# A minibinder against coproporphyrinogen III oxidase

## The starting design and its site

The starting design was a 63-residue minibinder that laid the edge of its β-sheet along a strand of its target, coproporphyrinogen III oxidase from Paenibacillaceae. All structures and binding outcomes described here were computed, not measured.

Target sequence: MPYHEFIVGDERAPLENVTWDKNVSIDDDFIVYINDSLAWIKSKGPSDAFHGFGLDLYGYTIIRDKESLNTFKNIISSWKELFLNAPPEFIITGNYGWEAGSDEGHYEKISVTRNELTASLSKLIEVIDTALETNQCVIHFGI

Starting design: SLRARKLARARETIARDFAGNTFVIDPFATFYIVAVRDPSGRVTLYYAFWTEEDRLYIRYARR

Computed backbone of the complex, before any changes:
């Protein structure tokens, strides 16, 4: 399953100066599920390109400004609080897909363990907080 | 190479599933981005990846 990775780092050297002890991987299924809300976060796109807003799901994204980091934290915290209302095990609906050659497809049904999801979101909040506390960036690697 | 052979298989497979359309495949490490243009000129983005059963799975890239 594809995943996204979030780390604390320096925007000028995202791979060379990475501190891997503060990272989190989030399944693509969840990133896609919440992606419309992530589009509200001001961000930078790959290399010298300005991305503008949200995540580059197929590249990498830098979230640097204190306002952007706080917005990101607030959005993730809100999703965590929302998911606390879910049963211990629940289903989210993903995108439509099919195996090649099949004449039928389906919307993906993704099984979620609430405590595992909220733990992952807590780790992401810790990454964001670390970036805020150390005056660094959150660097996102897409799928 | 294995990577090149899998891409060639993916291209053949996508050509069959999207017969009547044109497409471009952008390969990444563990998946492909596929842009498909229908006869009206509308472009749709998908991503595709090989399952453990060596079948190509295709889905819309956006909700």
């Amino acid at each position: 399953m594809p995943y996204h990775e979030f780390i604390v780092g320096d925007e000028r050297a995202p791979l060379e100066n990475v501190t891997w002890d503060k990272n989190v991987s989030i399944d693509d299924d969840f990133i896609v599920y919440i992606n419309d809300s992530l589009a509200w976060i001001k961000s930078k796109g790959p290399s010298d390109a300005f991305h503008g807003f949200g995540l580059d799901l197929y590249g990498y994204t830098i979230i640097r400004d204190k306002e952007s980091l706080n917005t990101f934290k607030n959005i993730i915290s809100s999703w965590k609080e929302l998911f606390l209302n879910a049963p211990p095990e629940f289903i989210i609906t993903g995108n439509y897909g099919w195996e090649a050659g099949s004449d039928e497809g389906h919307y993906e049904k993704i099984s979620v363990t609430r405590n595992e999801l909220t733990a992952s979101l807590s780790k992401l909040i810790e990454v964001i907080d670390t970036a805020l506390e150390t005056n660094q960036c959150v660097i996102h690697f897409g799928i | 190479s294995l990577r090149a052979r899998k891409l060639a298989r993916a291209r053949e497979t996508i050509a069959r599933d999207f017969a009547g359309n044109t497409f471009v495949i952008d390969p990444f490490a563990t998946f492909y981005i596929v842009a498909v243009r229908d006869p009206s000129g509308r472009v749709t983005l998908y991503y595709a990846f090989w399952t453990e059963e060596d079948r190509l799975y295709i889905r819309y890239a956006r909700r």

On binder strand 4, L56, I58 and Y60 formed backbone hydrogen bonds with target A100, W98 and Y96. Between them, binder Y57 lay across the target's strands, and R59 formed salt bridges with target D28, D29 and E108. Binder D17, F18, Y46 and I58 gathered around target W98. Each step below applied one or two swaps to the current lead, the best design up to that point.

## Strands 3 and 4

Consider first R55W with Y57T, which was predicted to worsen binding. Binder R55 had formed a salt bridge with target E99, while Y57 had covered target G97, W98, E99 and H106 and hydrogen-bonded to E108. The variant could not be placed reliably, so its contacts were unknown. Either the lost charge or the lost tyrosine might have mattered, and the starting design remained the lead.

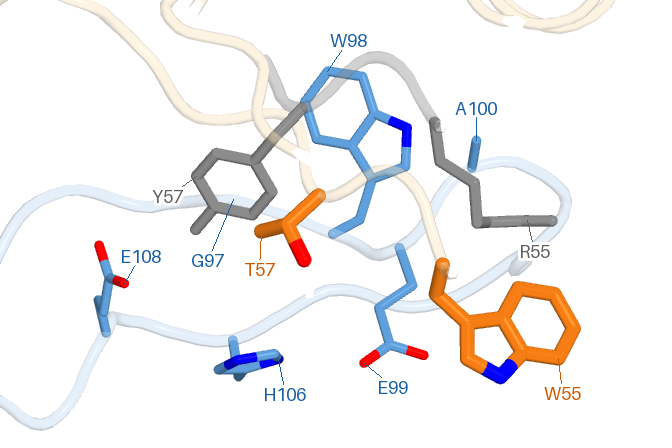
Binder swaps R55W and Y57T are shown with old side chains in gray, new ones in orange, and target G97, W98, E99, A100, H106 and E108 in blue. The close-ups each come from a single predicted structure, whose polar contacts are dashed; a bond that most other predictions lack is treated as absent in the text.

Here Y47N and I58V were examined together. Predicted binding was enhanced. On strand 3, binder Y47 had rested against target P2 and I143 and hydrogen-bonded to target D28, whereas asparagine only grazed target Y58. Binder V58 kept its backbone bond and packing with target W98 but no longer reached A100. These thinner contacts did not explain the gain. Both swaps were carried forward.

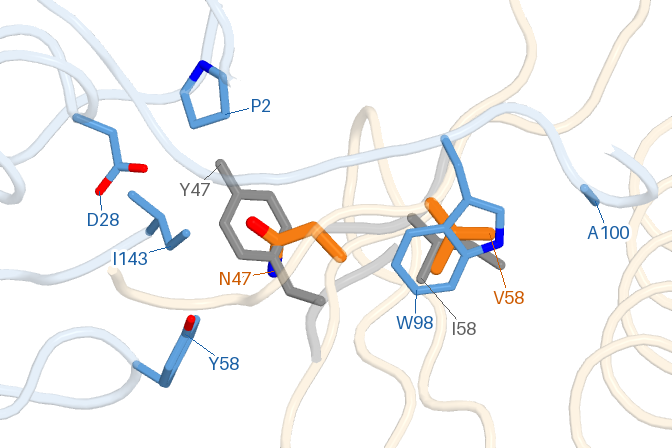
Binder swaps Y47N and I58V appear with target P2, D28, Y58, W98, A100 and I143.

The next change, N47H with V58I, seemed to help greatly in the model. Binder H47 both touched and hydrogen-bonded to target Y58, the restored I58 regained target A100, and binder A61 gained a backbone hydrogen bond to target N95. This variant became the lead. It differed from the start only by Y47H, so its advantage over the start belonged to histidine, perhaps because a compact polar ring suited the space beside target Y58.

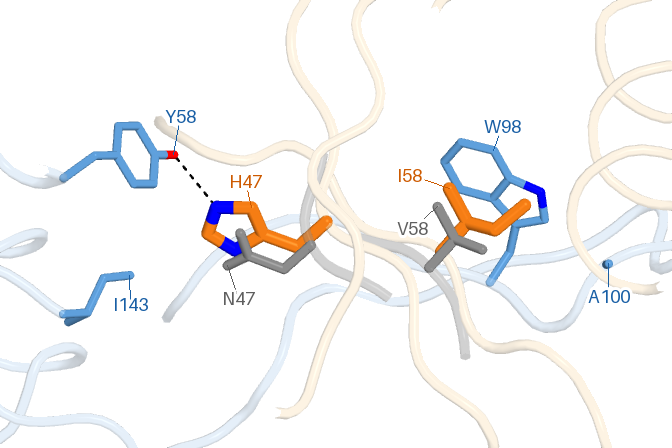
Binder swaps N47H and V58I appear with target Y58, W98, A100 and I143.

Consider Y57F with R63K, a pair predicted to weaken binding. Binder F57 packed broadly on the same target strands but lacked the hydroxyl that had bonded to target E108. At the binder's C-terminus, K63 made a backbone hydrogen bond to target N95. The missing hydroxyl was a plausible cause, although the swaps were not separated and binder H47 also lost its packing against target Y58. Neither swap was kept.

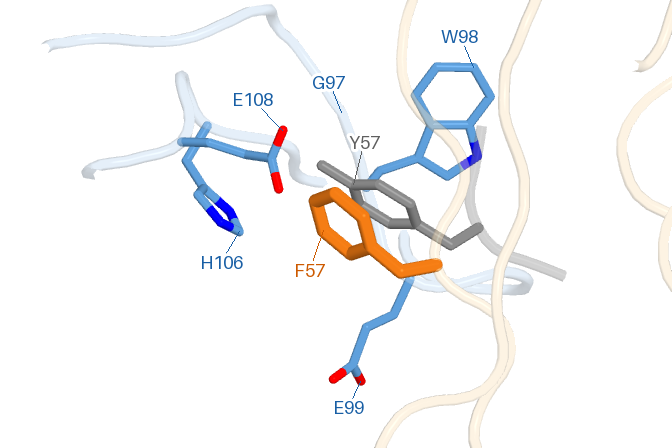
Binder swap Y57F appears with target G97, W98, E99, H106 and E108.

Here Y46F and R55A were examined, and computed binding was essentially unaffected. Binder F46 met target W98 as tyrosine had, and A55 still touched target E99 without the salt bridge. Apparently neither that hydroxyl nor that charge pair was essential. The current lead stood.

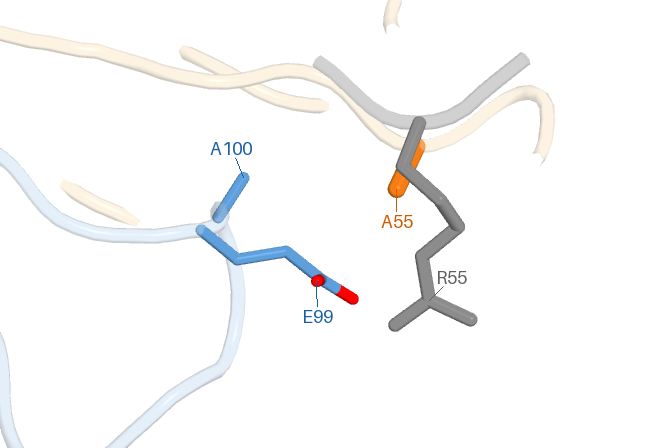
Binder swap R55A appears with target E99 and A100.

The H47L change seemed to hurt predicted binding badly. Leucine lay against target P2, giving up histidine's hydrogen bond and packing with target Y58, and binder A61 lost its backbone bond to target N95. Hydrophobic contact here appeared to be a poor substitute for a well-placed polar ring, and H47 stayed.

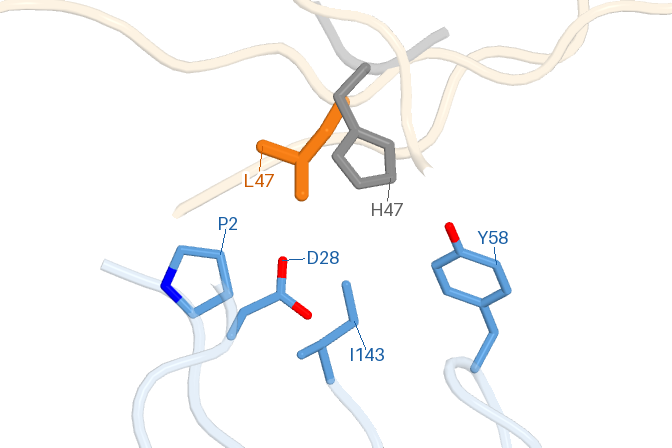
Binder swap H47L appears with target P2, D28, Y58 and I143.

## The loops and the face of the sheet

Consider R62T, which was predicted to leave binding about the same. In the binder's tail, R62 had leaned on target L57, while threonine only brushed target V32, L57 and N95. The arginine's contact was evidently worth little, and the lead was unchanged.

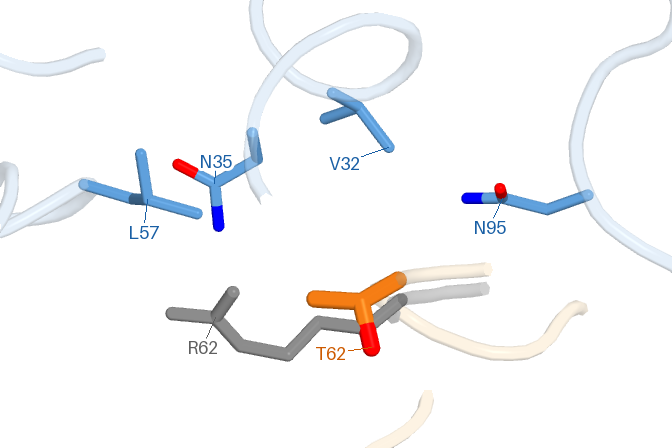
Binder swap R62T appears with target V32, N35, L57 and N95.

Here the loop swap F28R was examined. It enhanced modelled binding. Binder F28 had packed against target Y58 and I143, and arginine instead hydrogen-bonded to the backbone of both. Its long side chain ends in several hydrogen-bond donors, which probably suited the carbonyl oxygens there better than a nonpolar ring did. R28 joined the lead.

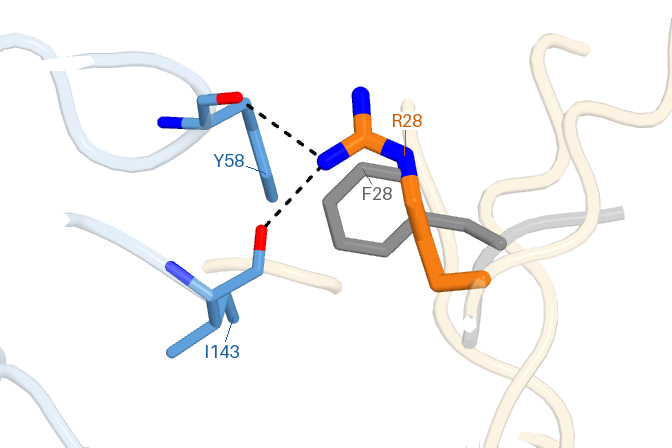
Binder swap F28R appears with target Y58 and I143.

The change combining F49I and Y57N seemed to hurt severely in the prediction. Binder position 49, on strand 3, had no lasting target contact with either side chain. Binder N57, however, only skimmed target W98 and E99, losing tyrosine's broad packing and its bond to target E108, while binder R28 lost its bond to the backbone of target Y58. The missing tyrosine was the likelier cause, though F49I might have disturbed the binder's own fold. Both swaps were dropped.

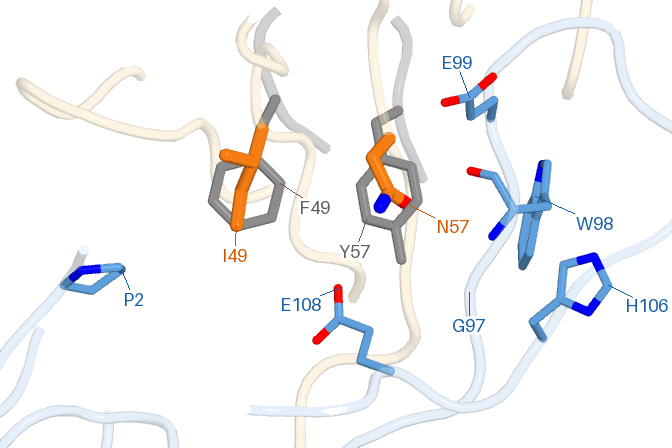
Binder swaps F49I and Y57N appear with target P2, G97, W98, E99, H106 and E108.

Consider Y46D, which made predicted binding far worse. Binder Y46 had packed against target W98, and the variant had no dependable modelled position. Since phenylalanine had been tolerated, the site probably needed a ring against the tryptophan, which a short, charged aspartate could not supply. Y46 was retained.

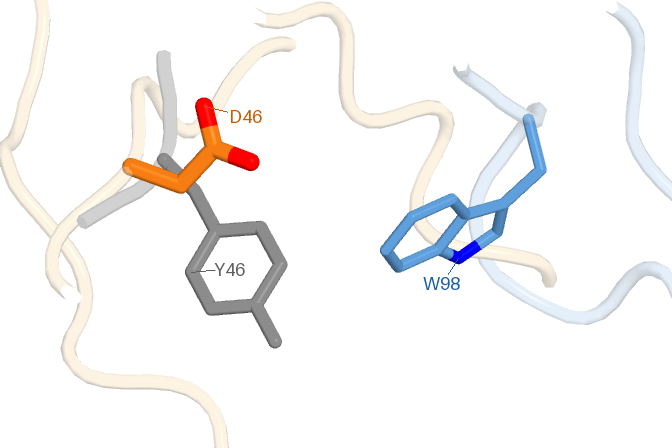
Binder swap Y46D appears beside target W98, with the variant laid onto the earlier design's pose.

Here K6R and A61I were examined, and expected binding was diminished. Binder position 6, in helix 1, made no stable target contact before or after. Just past strand 4, binder I61 lost alanine's backbone bond to target N95 and only grazed that residue and target Y58. Nearby, binder Y60 lost its own bond to target N95 and its packing on Y96, and binder R59 lost its salt bridge to target D28. The branched side chain may have crowded the end of the strand. Neither swap was kept.

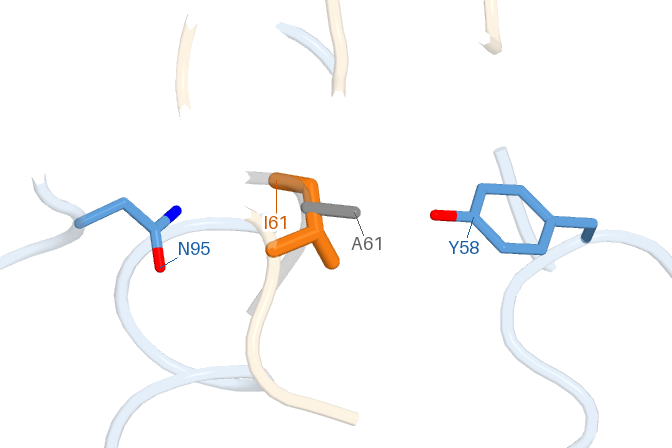
Binder swap A61I appears with target Y58 and N95.

## Helix 1 and strand 2

The change pairing D17E with I33L seemed to help in the model. In helix 1, binder E17 preserved aspartate's hydrogen bonds to target W98 and the backbone of G101, along with its contact with A100. It also packed against W98, plausibly through its extra methylene. On strand 2, binder L33 met target Y58 as isoleucine had, and binder F31 now joined it there. Both swaps entered the lead, though neither could be credited alone.

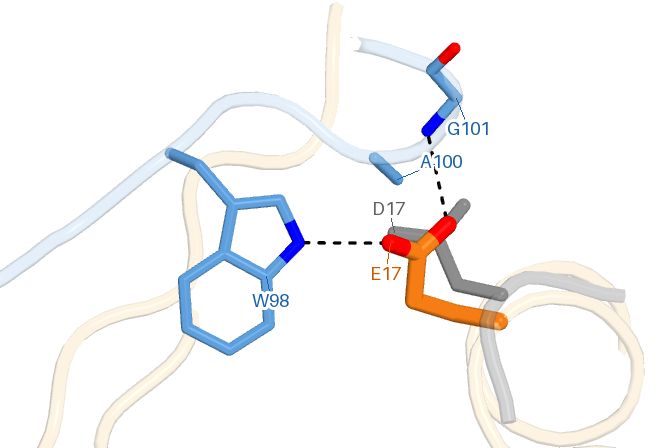
Binder swap D17E appears with target W98, A100 and G101.

## The sheet and the C-terminal tail

Consider R59P with R62L, which was predicted to worsen binding. Binder P59 gave up the salt bridges to target D28, D29 and E108 and scarcely reached target Y96 and G97, while binder L62 settled against target V32. Proline was the likelier cause, since it removed a positive charge from an acidic patch and generally fits β-strands poorly. The current lead stood.

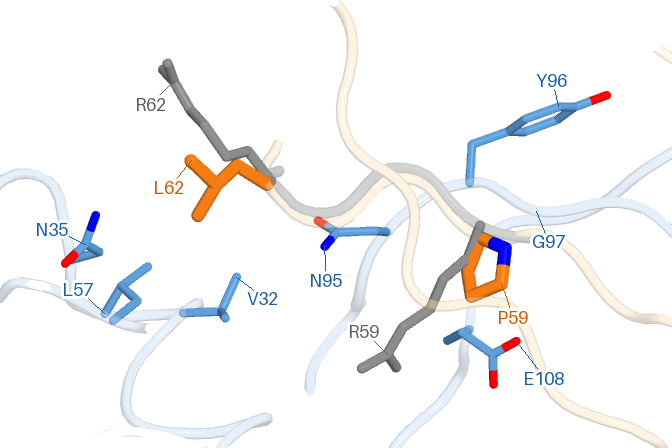
Binder swaps R59P and R62L appear with target V32, N35, L57, N95, Y96, G97 and E108.

Here L45I and R62T were examined, with little effect on computed binding. Binder position 45, on strand 3, only brushed target Y58 in either form, and position 62 stayed just as loosely against target V32 and N95. Binder F31 lost its packing on target Y58 at no evident cost. The swaps were not adopted.

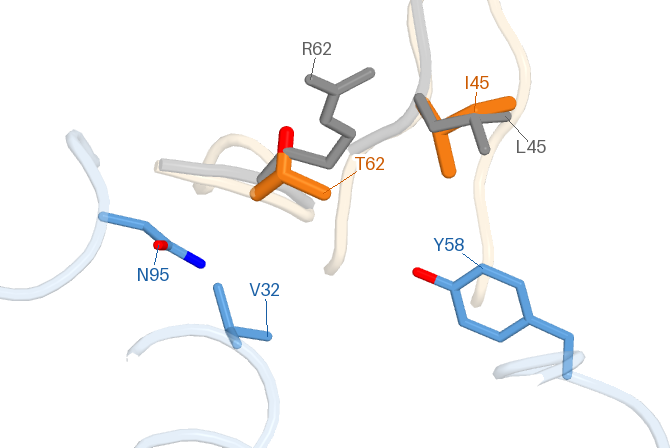
Binder swaps L45I and R62T appear with target V32, Y58 and N95.

The R63I change seemed to do almost nothing to predicted binding. Binder R63 had lain against target V32 and Y33 and made a backbone bond to N95, whereas isoleucine only grazed target N35. Chain ends are often mobile, which may be why those contacts counted for little. The lead kept R63.

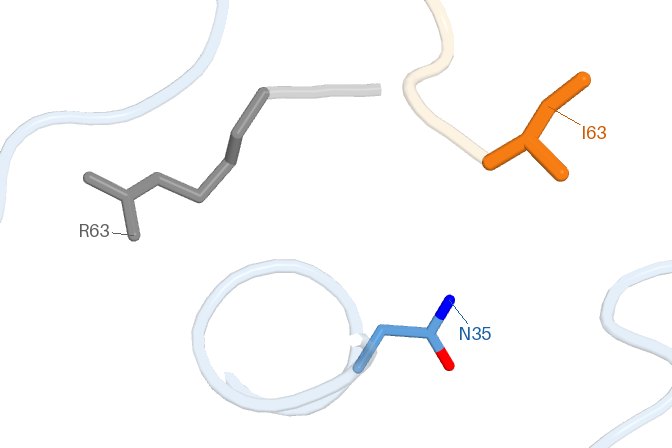
Binder swap R63I appears beside target N35, with the old binder laid onto the new pose.

Consider R55M with R62G, which left modelled binding much as it was. Binder M55 touched target E99 without a salt bridge, and G62 made no persistent target contact. Binder R59 lost its bridge to target D28, and binder Y60 shifted its packing from target Y96 and W98 to N95. Both replaced arginines again looked dispensable, but the lead did not change.

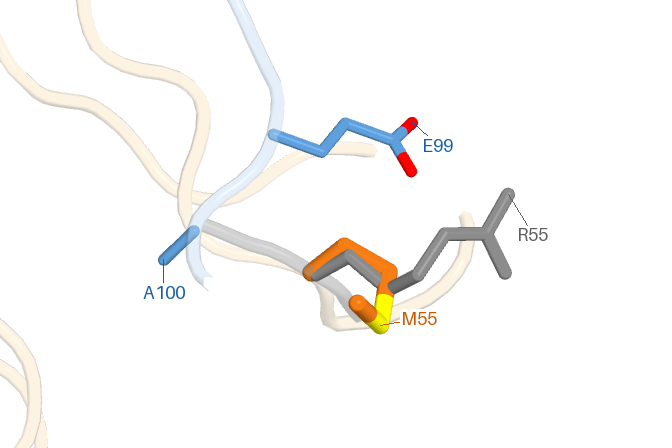
Binder swap R55M appears with target E99 and A100.

Here R62P was examined, and predicted binding was largely unaffected. Where arginine had made only glancing contact, proline packed against target V32 and L57 and formed a backbone bond to target Y58. Binder A61 and R63, however, lost their backbone bonds to target N95. The gains and losses may have cancelled, and the swap was not carried forward.

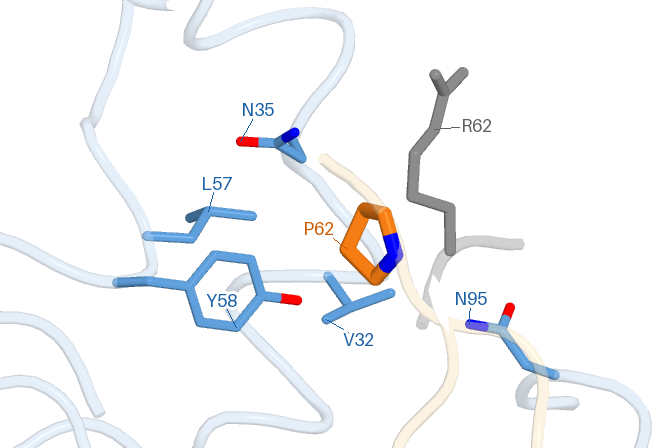
Binder swap R62P appears with target V32, N35, L57, Y58 and N95.

## Around target W98 and Y58

The change combining F18Q and L33F seemed to hurt greatly in the model. Binder F18, in the loop after helix 1, had packed against target W98, and binder L33 against target Y58. Neither replacement held a steady contact, and binder E17 and F31 also lost their packing on those respective rings. Glutamine may have been too polar and phenylalanine too bulky, but this step could not separate the two. Both were dropped.

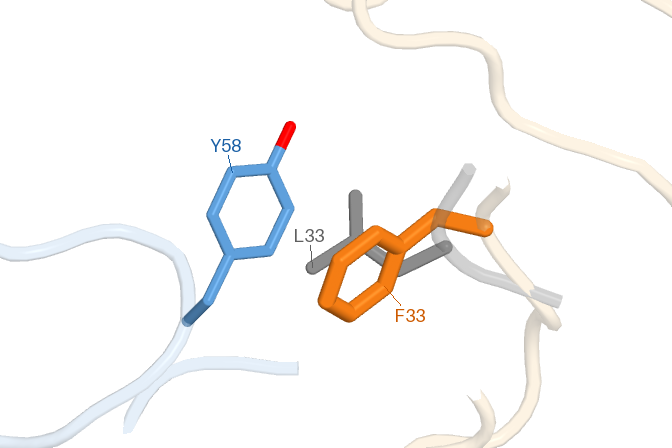
Binder swap L33F appears with target Y58.

## The whole interface

The best design overall carried D17E, F28R, I33L and Y47H. It was predicted to bind far better than the start, and its interface was modelled with confidence.

Final design: SLRARKLARARETIAREFAGNTFVIDPRATFYLVAVRDPSGRVTLYHAFWTEEDRLYIRYARR

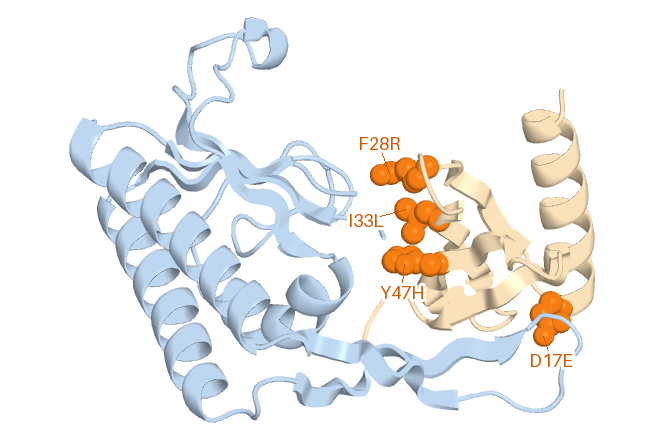
The final complex is shown with the target in pale blue, the binder in pale orange, and side chains that differ from the start as orange spheres.

The predictions favored a binder whose strand 4 paired with the target backbone through positions 56, 58 and 60, with tyrosine at 57 offering a ring and a hydroxyl, arginine at 59 facing the acidic patch, and a small residue at 61. Around target W98, they favored an aromatic ring at binder position 46, with phenylalanine at 18 and glutamate at 17. Around target Y58, they favored hydrogen-bonding side chains, histidine at binder position 47 and arginine at 28, alongside an aliphatic residue at 33. The preferences at 28, 46 and 47 rested on single swaps, while the others were inferred from paired swaps and contacts.

Binder positions 45, 55, 62 and 63 each accepted substitutions with little predicted effect. The predictions most clearly disfavored aspartate at 46 and leucine at 47. They also went against variants that replaced binder Y57, put proline at 59, enlarged 61, or combined a polar residue at 18 with a bulky ring at 33.